# Reshaping a minibinder against quinol monooxygenase YgiN

The surface this binder covers on YgiN, a quinol monooxygenase from Nannocystis, runs from a helical stretch through a short loop into a strand. The 63-residue minibinder lays its second strand alongside that target strand, with its first strand against the helical stretch and its first helix by the loop.

Target sequence: MEDRSVHVVTTLSTRPQAPEAFAGAMRELVQAGRGLPGNRRFEAYQGTSDPREFVVIEVWDSDEAADAHLSADHTEQTFAAIGPLLAVPSAIVRHVRVA

Starting binder: MEIIVLKDKKSGTALLFTKELFEEFPEKGKELIREVWKKNPEGYSKNGKVREYDVPFPLEEEQ

Co-folded model of the target and the binder:
């Protein structure tokens, strides 16, 4: 069966004193994202060895659904909240599942 | 603080950064971002359009 879902993986690194605020913003982003049309999965993870490192995993029905999420007002609000917390720029990258 | 999001229309990859992060990057990283911007002028930002600042996102430090 061909699975044409879009899998998005984002790695983020926060400034040293920012992990709690970042985790809070991620909880809000996940809650809002799960309510959007086409979302199949939305999870955020924090590193165990380095709590400043985070990974966000998303699965969408289509590129269009993922695009709509990226442009949504709540997503822009999250970007505004987490941007000052970032230690490095972040890439939000789409994948297809291979296993 | 200005938040910049540059999206590659073809691949859907989005780069999220701030003006401060961009200004801290070496010139080679800035050149790389300028190349991405030339190929992908339709990024987006807080209001659905990429805020043009000069160049897109620095990807790595050289040295």
């Amino acid at each position: 069966m061909e699975d044409r879902s879009v899998h998005v993986v984002t790695t983020l690194s926060t400034r040293p004193q920012a992990p709690e605020a970042f985790a809070g913003a991620m909880r809000e982003l996940v809650q809002a994202g799960r309510g959007l049309p086409g979302n199949r999965r939305f999870e955020a993870y924090q590193g165990t060895s380095d709590p400043r490192e985070f990974v966000v995993i998303e699965v969408w029905d289509s590129d269009e659904a993922a695009d709509a999420h990226l442009s949504a007002d709540h997503t822009e609000q999250t970007f505004a909240a987490i941007g000052p917390l970032l230690a490095v720029p972040s890439a939000i990258v789409r994948h297809v599942r291979v296993a | 603080m200005e938040i910049i999001v540059l999206k590659d229309k073809k691949s859907g990859t989005a780069l999220l950064f701030t003006k401060e992060l961009f200004e801290e990057f070496p010139e080679k990283g800035k050149e790389l971002i300028r190349e991405v911007w030339k190929k992908n002028p339709e990024g987006y930002s807080k209001n659905g359009k990429v805020r043009e600042y000069d160049v897109p996102f620095p990807l790595e430090e050289e040295q």

All structures and outcomes here are computed rather than measured, so every effect on binding is a prediction. Each variant changes the binder and is compared with the baseline, the best design so far.

## Leu16→Asn and Phe57→Leu

Binder Leu16, on the second strand, packs against target Phe79, Ile82 and Leu86 and pairs backbones with target Ser90, while loop residue Phe57 has no steady contact. What happens with asparagine and leucine in their places?

Predicted affinity is far lower, and the model cannot place the binder reliably. A polar amide probably suits that hydrophobic patch poorly, though the two changes are not separated.

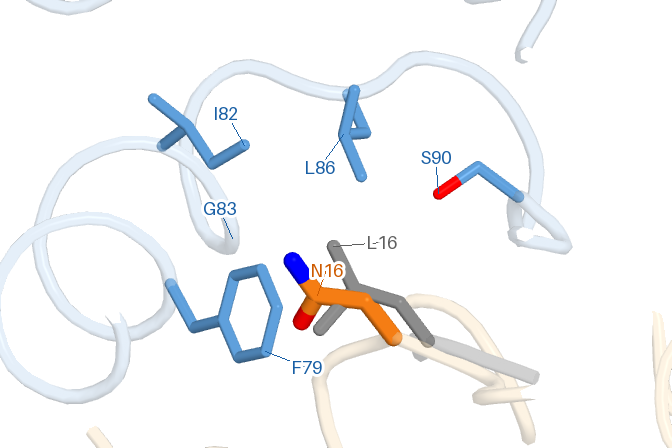
Leu16→Asn near target Phe79, Ile82 and Leu86, with the old side chain gray, the new one orange and target residues blue. Each close-up shows one of several predicted models, with close polar atoms joined by dashes; the text goes by what most predictions agree on, which may be fewer bonds.

## Leu21→Ala and Phe57→Glu

On the binder's first helix, Leu21 rests on target Leu86 and Val88. What if it shrinks to alanine while noncontacting Phe57 becomes glutamate?

The modelled interface deteriorates, with no dependable pose to inspect. Lost packing at position 21 or a disturbed binder fold around position 57 could be responsible.

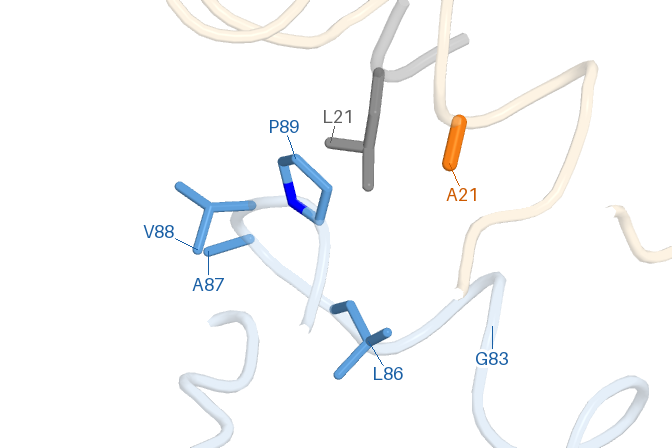
Leu21→Ala beside target Leu86, Val88 and Pro89.

## Ile3→Thr, Thr13→Asn and Leu16→Met

In the binder's strands, Ile3 covers target Phe79, Ala80, Gly83 and Pro84, Thr13 grazes target Ile92 and Val93, and Leu16 occupies the hydrophobic patch. How do threonine, asparagine and methionine compare?

The modelled interface improves, and all three are carried forward. Thr3 hydrogen-bonds to the target backbone at Phe79 and Ala80, Asn13 does so at Arg94, and Met16 keeps leucine's contacts. The added bonds may help, but no single change can be credited.

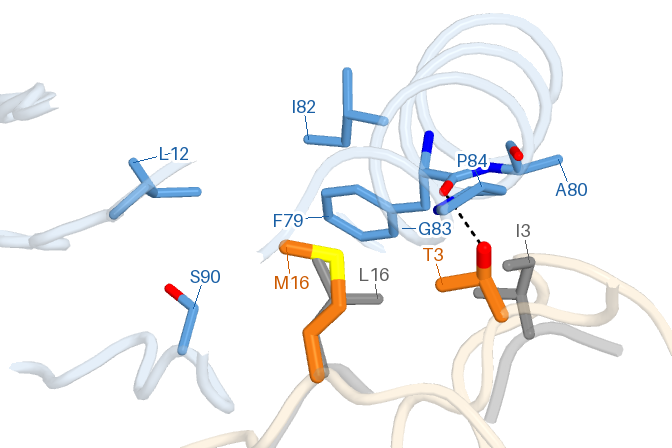
Leu16→Met and Ile3→Thr with target Phe79, Ala80, Ile82 and Gly83.

## Lys7→Glu and Leu21→Phe

Binder Lys7, on the first strand, forms a salt bridge with target Asp67, touches target Leu70 and lies near target Arg94. Leu21 now spans the target loop from Leu86 to Pro89. What do a reversed charge and an aromatic ring do?

By the model, this variant is less likely to bind. Glu7 has no steady contact and Phe21 reaches only target Pro89, so either loss may contribute.

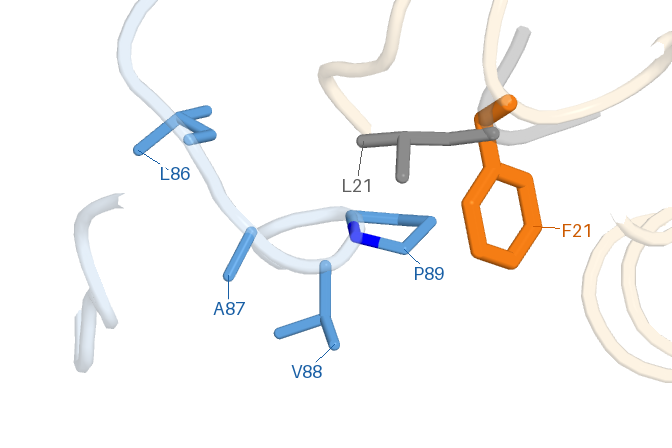
Leu21→Phe against target Leu86 through Pro89.

## Glu24→Gln

Glu24, on the binder's first helix, makes no lasting contact with the target. Does exchanging its acid for an amide matter?

Predicted affinity is higher, and Gln24 joins the baseline. It hydrogen-bonds to the backbone of target Ala87 and packs against target Val88 and Pro89. The likely reason is that an amide can donate a hydrogen bond to a backbone carbonyl, which a carboxylate cannot.

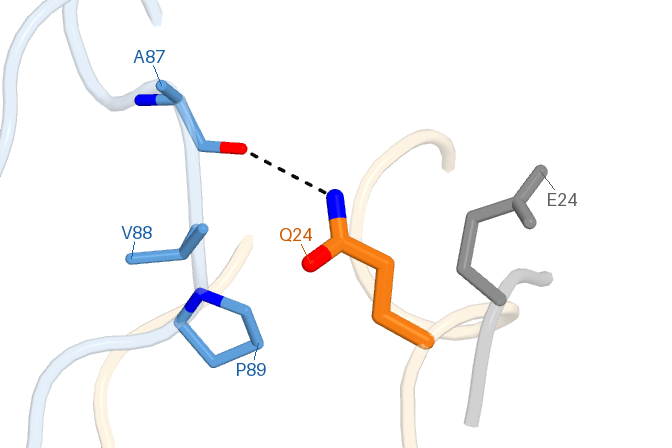
Glu24→Gln with target Ala87, Val88 and Pro89.

## Met16→Leu and Glu62→Leu

Binder Met16 lies on target Phe79, Ile82 and Leu86, while Glu62 in the binder's tail has no steady partner. What follows when both become leucine?

The modelled interface improves, and both are kept. Leu16 touches the same residues, Leu62 stays unengaged, and binder Gln63 now meets target Ala91. Leucine's lower flexibility may help, but the contacts do not settle the cause.

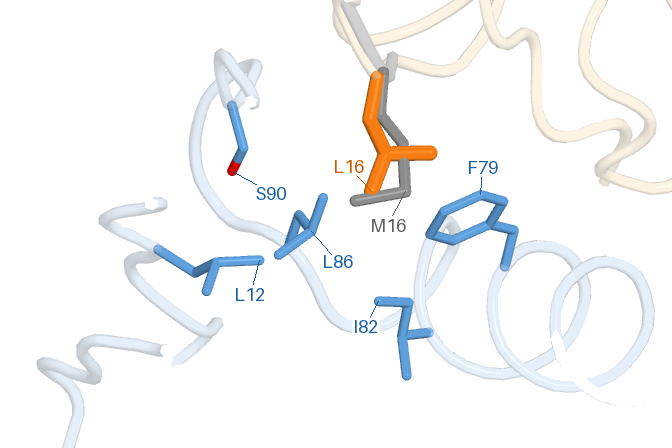
Met16→Leu among target Phe79, Ile82 and Leu86.

## Lys7→Glu

Binder Lys7 still pairs with target Asp67 and leans on target Leu70. What does the charge reversal do alone?

Predicted affinity is much lower. Glu7 sits close to the negative charge of target Asp67, and binder Thr3 and Gln24 lose their hydrogen bonds to the target backbone. Repulsion plausibly shifts the binder enough to disturb distant contacts.

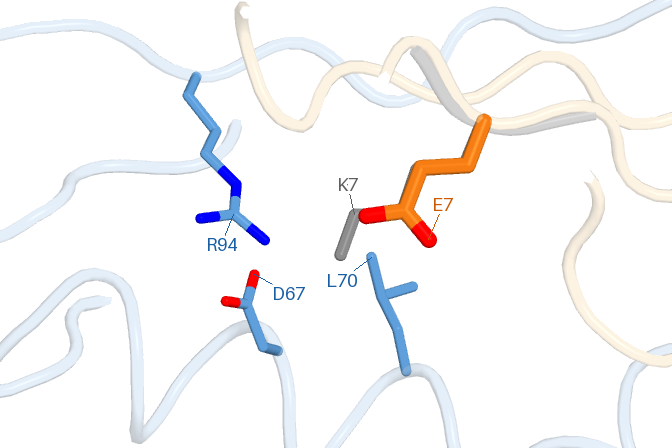
Lys7→Glu near target Asp67, Leu70 and Arg94.

## Thr3→Ile, Asn13→Asp and Leu21→Val

Binder Thr3 and Asn13 bond to the target backbone, and Leu21 touches target Leu86, Val88 and Pro89. How do isoleucine, aspartate and valine fare?

Predicted affinity is about the same, so the baseline stands. Ile3 trades hydrogen bonds for contact with target Pro84, Asp13 keeps asparagine's contacts, and Val21 retains only target Pro89. Binder Lys7 loses its salt bridge as binder Glu20 gains one with target Arg15, so gains and losses may cancel.

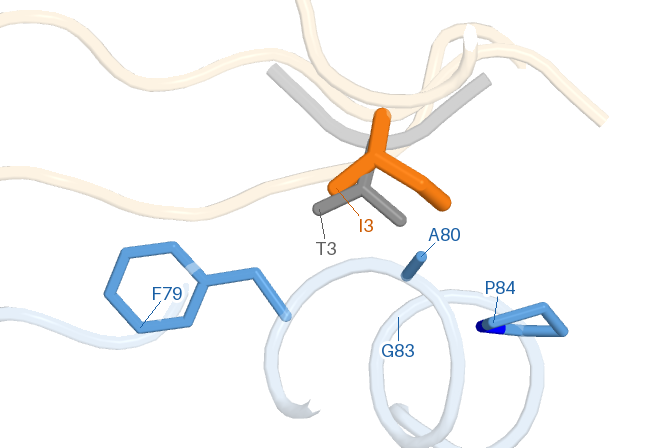
Thr3→Ile with target Phe79, Ala80, Gly83 and Pro84.

## Thr18→Trp and Val50→Leu

Thr18, on the binder's second strand, sits against target Gly83, and Val50, in a binder loop, touches target Leu70 and Phe79. What comes of enlarging both?

The modelled interface deteriorates sharply, and no reliable pose emerges. Glycine allows a close approach that may leave no room for tryptophan, although Leu50 could also crowd the site.

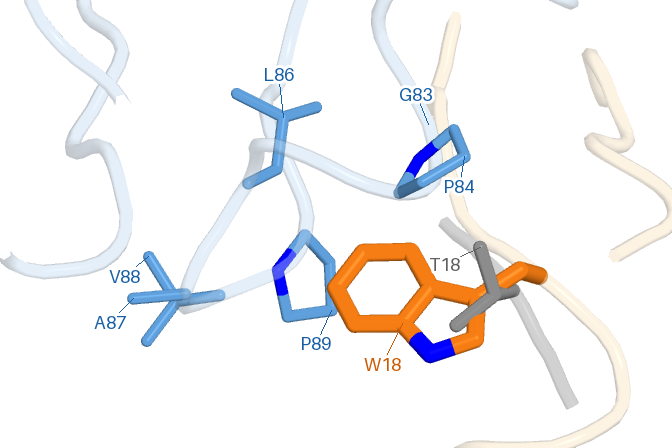
Thr18→Trp near target Gly83, Pro84 and Leu86.

## Met1→Leu and Lys46→Arg

The binder's terminal Met1 touches target Pro84, and its loop residue Lys46 brushes target Glu76. Do two conservative changes register?

By the model, binding is about as likely as before, and neither is kept. Neither new residue holds a steady contact, suggesting that the touch on target Pro84 contributes little.

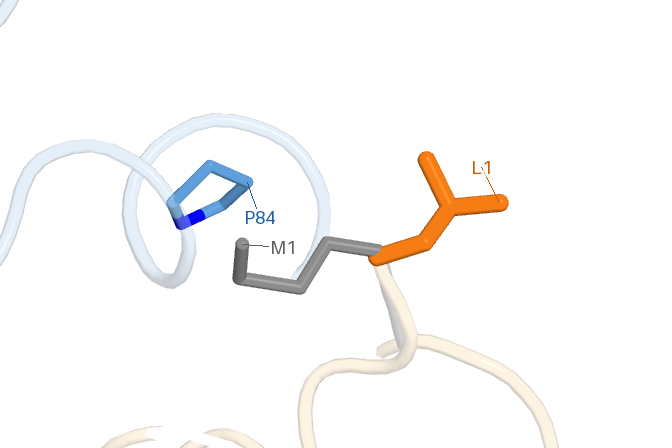
Met1→Leu beside target Pro84.

## Lys7→Gln and Phe25→Tyr

Binder Lys7 bridges to target Asp67, and Phe25, just past the binder's first helix, rests on target Pro89. What if one loses its charge and the other gains a hydroxyl?

Predicted affinity is lower. Gln7 hydrogen-bonds to target Asp67 and Tyr25 stays on the proline, but binder Thr3 and Gln24 lose their bonds to the target backbone. A neutral amide may position the strand less well than lysine, though tyrosine could share the blame.

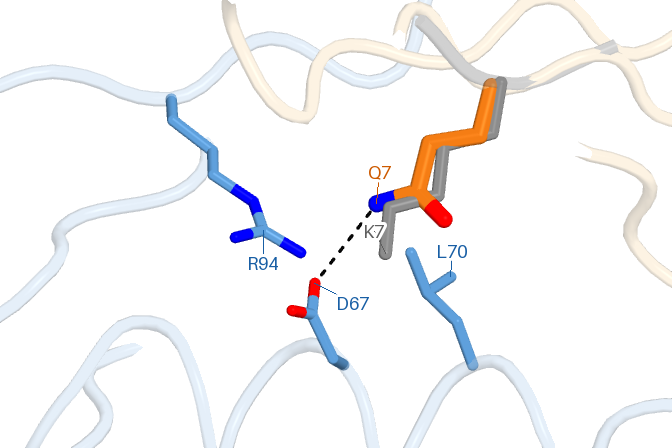
Lys7→Gln with target Asp67, Leu70 and Arg94.

## Leu16→Gln, Gly48→Tyr and Gln63→Asn

Binder Leu16 fills the hydrophobic patch, loop residue Gly48 skims target Glu76, Phe79 and Ala80, and terminal Gln63 touches target Ala91. Where do glutamine, tyrosine and asparagine leave the design?

It is far less likely to bind, by the model. Gln16 keeps the backbone pairing but loses target Phe79 and Ile82. Tyr48 bonds to the backbone of target Leu70, and Asn63 disengages. As with Asn16, polarity in the patch is the likeliest culprit, though it is not isolated.

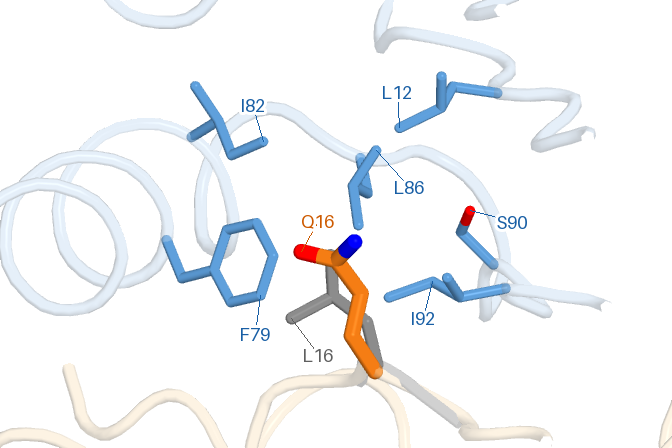
Leu16→Gln among target Phe79, Ile82, Leu86 and Ser90.

## Asn13→Met, Glu60→Ser and Glu61→Ala

Binder Asn13 touches target Val93 and bonds to the backbone of target Arg94. In the binder's tail, Glu60 grazes target Ala91 and Val93, and Glu61 has no steady partner. What results from installing methionine and removing two acids?

Predicted affinity is higher, making this the baseline. Met13 keeps only target Val93, and neither Ser60 nor Ala61 engages. Binder Leu15, Leu16 and Leu21 gain contacts with target Pro89, Ile92 and Ala87 respectively, which may outweigh lost polar contacts, including the Lys7 salt bridge.

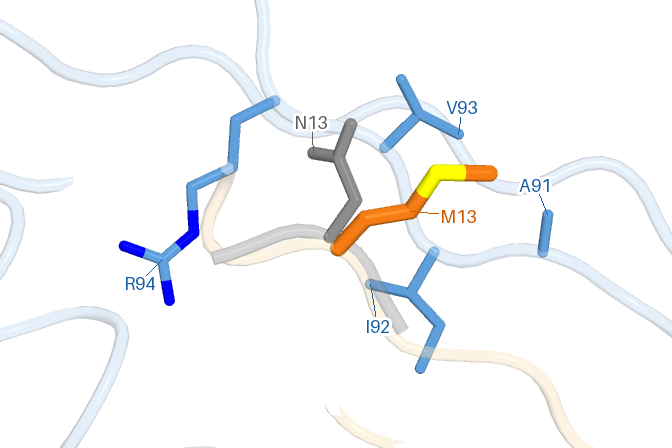
Asn13→Met along target Ala91 through Arg94.

## Val5→Arg and Leu21→Arg

Val5, on the binder's first strand, touches target Phe79, and Leu21 covers target Leu86 through Pro89. How does arginine do at both sites?

The modelled interface deteriorates greatly. Arg5 gains a salt bridge with target Glu76, but binder Thr3 loses target Phe79. Arg21 holds only Ala87 of the target loop and approaches target Arg15. Repulsion and lost packing probably outweigh the new bonds.

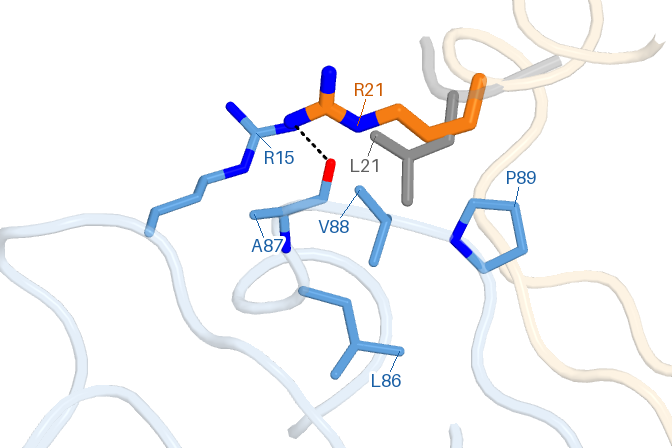
Leu21→Arg with target Arg15 and Leu86 through Pro89.

## Leu15→Glu, Gln24→Met and Lys46→Tyr

Binder Leu15, on the second strand, lies along target Pro89 to Ala91, and Gln24 bonds to target Ala87. Lys46 now engages target Ser71, Asp73 and Glu76. What is the effect of replacing all three?

Predicted affinity is far lower. Glu15 retains only target Ala91, Met24 packs against the loop without a hydrogen bond, and Tyr46 loses lysine's contacts, including a salt bridge to target Asp73. Any of these losses could matter.

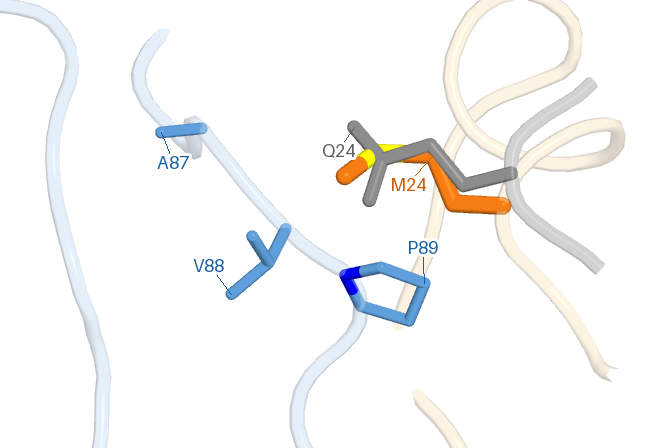
Gln24→Met beside target Ala87, Val88 and Pro89.

## Met13→Asn and Glu52→Tyr

Binder Met13 touches target Val93, while Glu52, on the third strand, lies near the like charge of target Glu76. What do asparagine and tyrosine bring?

The variant is more likely to bind, by the model, and both changes are kept. Asn13 regains its bond to target Arg94. Tyr52 bonds to the backbone of target Leu70 and packs against target Ser71 and Glu76. Replacing repulsion with contact is a plausible explanation, though Asn13 may contribute.

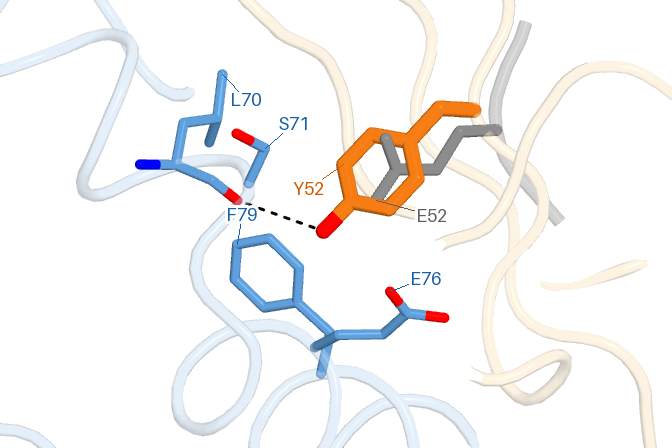
Glu52→Tyr with target Leu70, Ser71 and Glu76.

## Met1→Arg and Leu21→Tyr

Binder Met1 rests on target Pro84, and Leu21 on target Leu86 through Pro89. What happens with arginine and tyrosine there?

The modelled interface deteriorates. Arg1 has no steady contact, Tyr21 touches only target Pro89, and binder Gln24 loses its hold on the loop. The resemblance to Phe21 suggests that a ring fits poorly here.

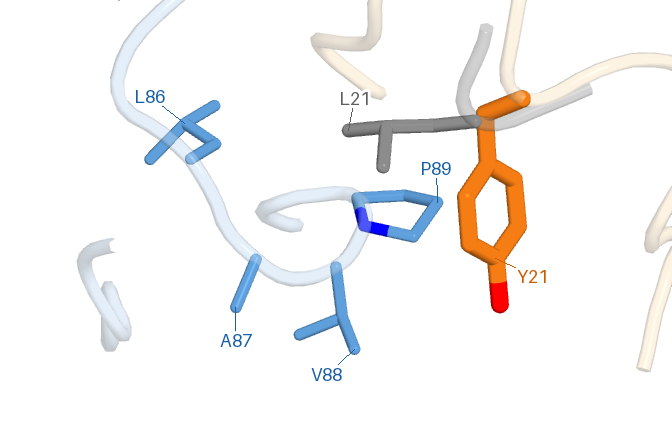
Leu21→Tyr against target Leu86 through Pro89.

## Leu21→Gln

With binder Leu21 spanning the same four target residues, what does a flexible, neutral amide do in its place?

Predicted affinity is essentially unchanged, and leucine stays. Gln21 touches target Val88 and Pro89 and bonds to the backbone of target Leu86, which may compensate for the reduced packing.

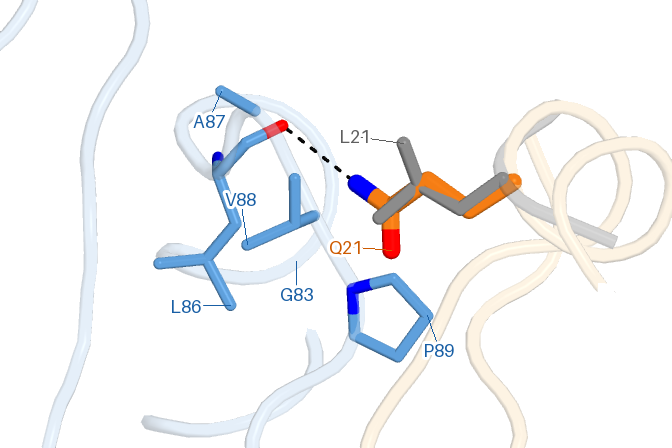
Leu21→Gln with target Leu86, Val88 and Pro89.

## What this target wants from a binder

The best design is the baseline set by Met13→Asn and Glu52→Tyr, with a predicted affinity far higher than the start's.

Final binder: METIVLKDKKSGNALLFTKELFEQFPEKGKELIREVWKKNPEGYSKNGKVRYYDVPFPLSALQ

Relative to the start, it carries Ile3→Thr, Thr13→Asn, Glu24→Gln, Glu52→Tyr, Glu60→Ser, Glu61→Ala and Glu62→Leu.

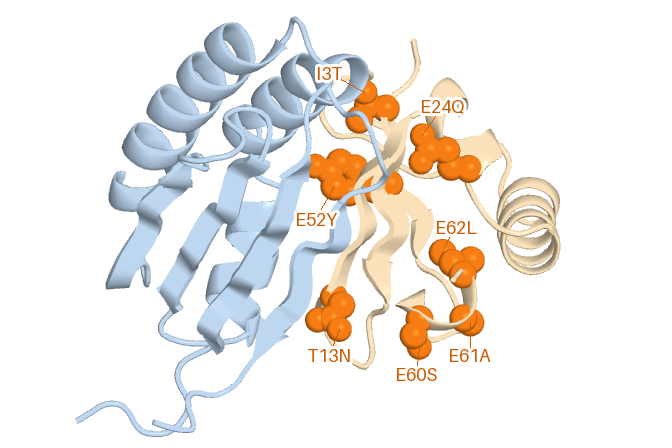
The final complex, with the target pale blue, the binder pale orange and side chains that differ from the start as orange spheres.

The predictions favor a binder strand that pairs with target Ser90 and Ile92 through positions 16 and 14, with leucine at 16 on target Phe79, Ile82 and Leu86. Nonpolar binder residues flank it: Val5 and Val50 on target Phe79, and Leu15, Phe17 and Phe25 on target Pro89.

Around that core, they favor neutral hydrogen-bond donors facing the target backbone, most clearly Gln24, with Asn13 and Tyr52 supported only in combination. Binder position 21 takes leucine or glutamine, and position 7 does best with lysine, although its salt bridge is absent from the final model.

The clearest thing to avoid is an acid at binder position 7, near target Asp67. Variants with several changes also argue against amides at 16, an acid at 15, rings at 21, arginine at 5 or 21, and bulk at 18, opposite target Gly83.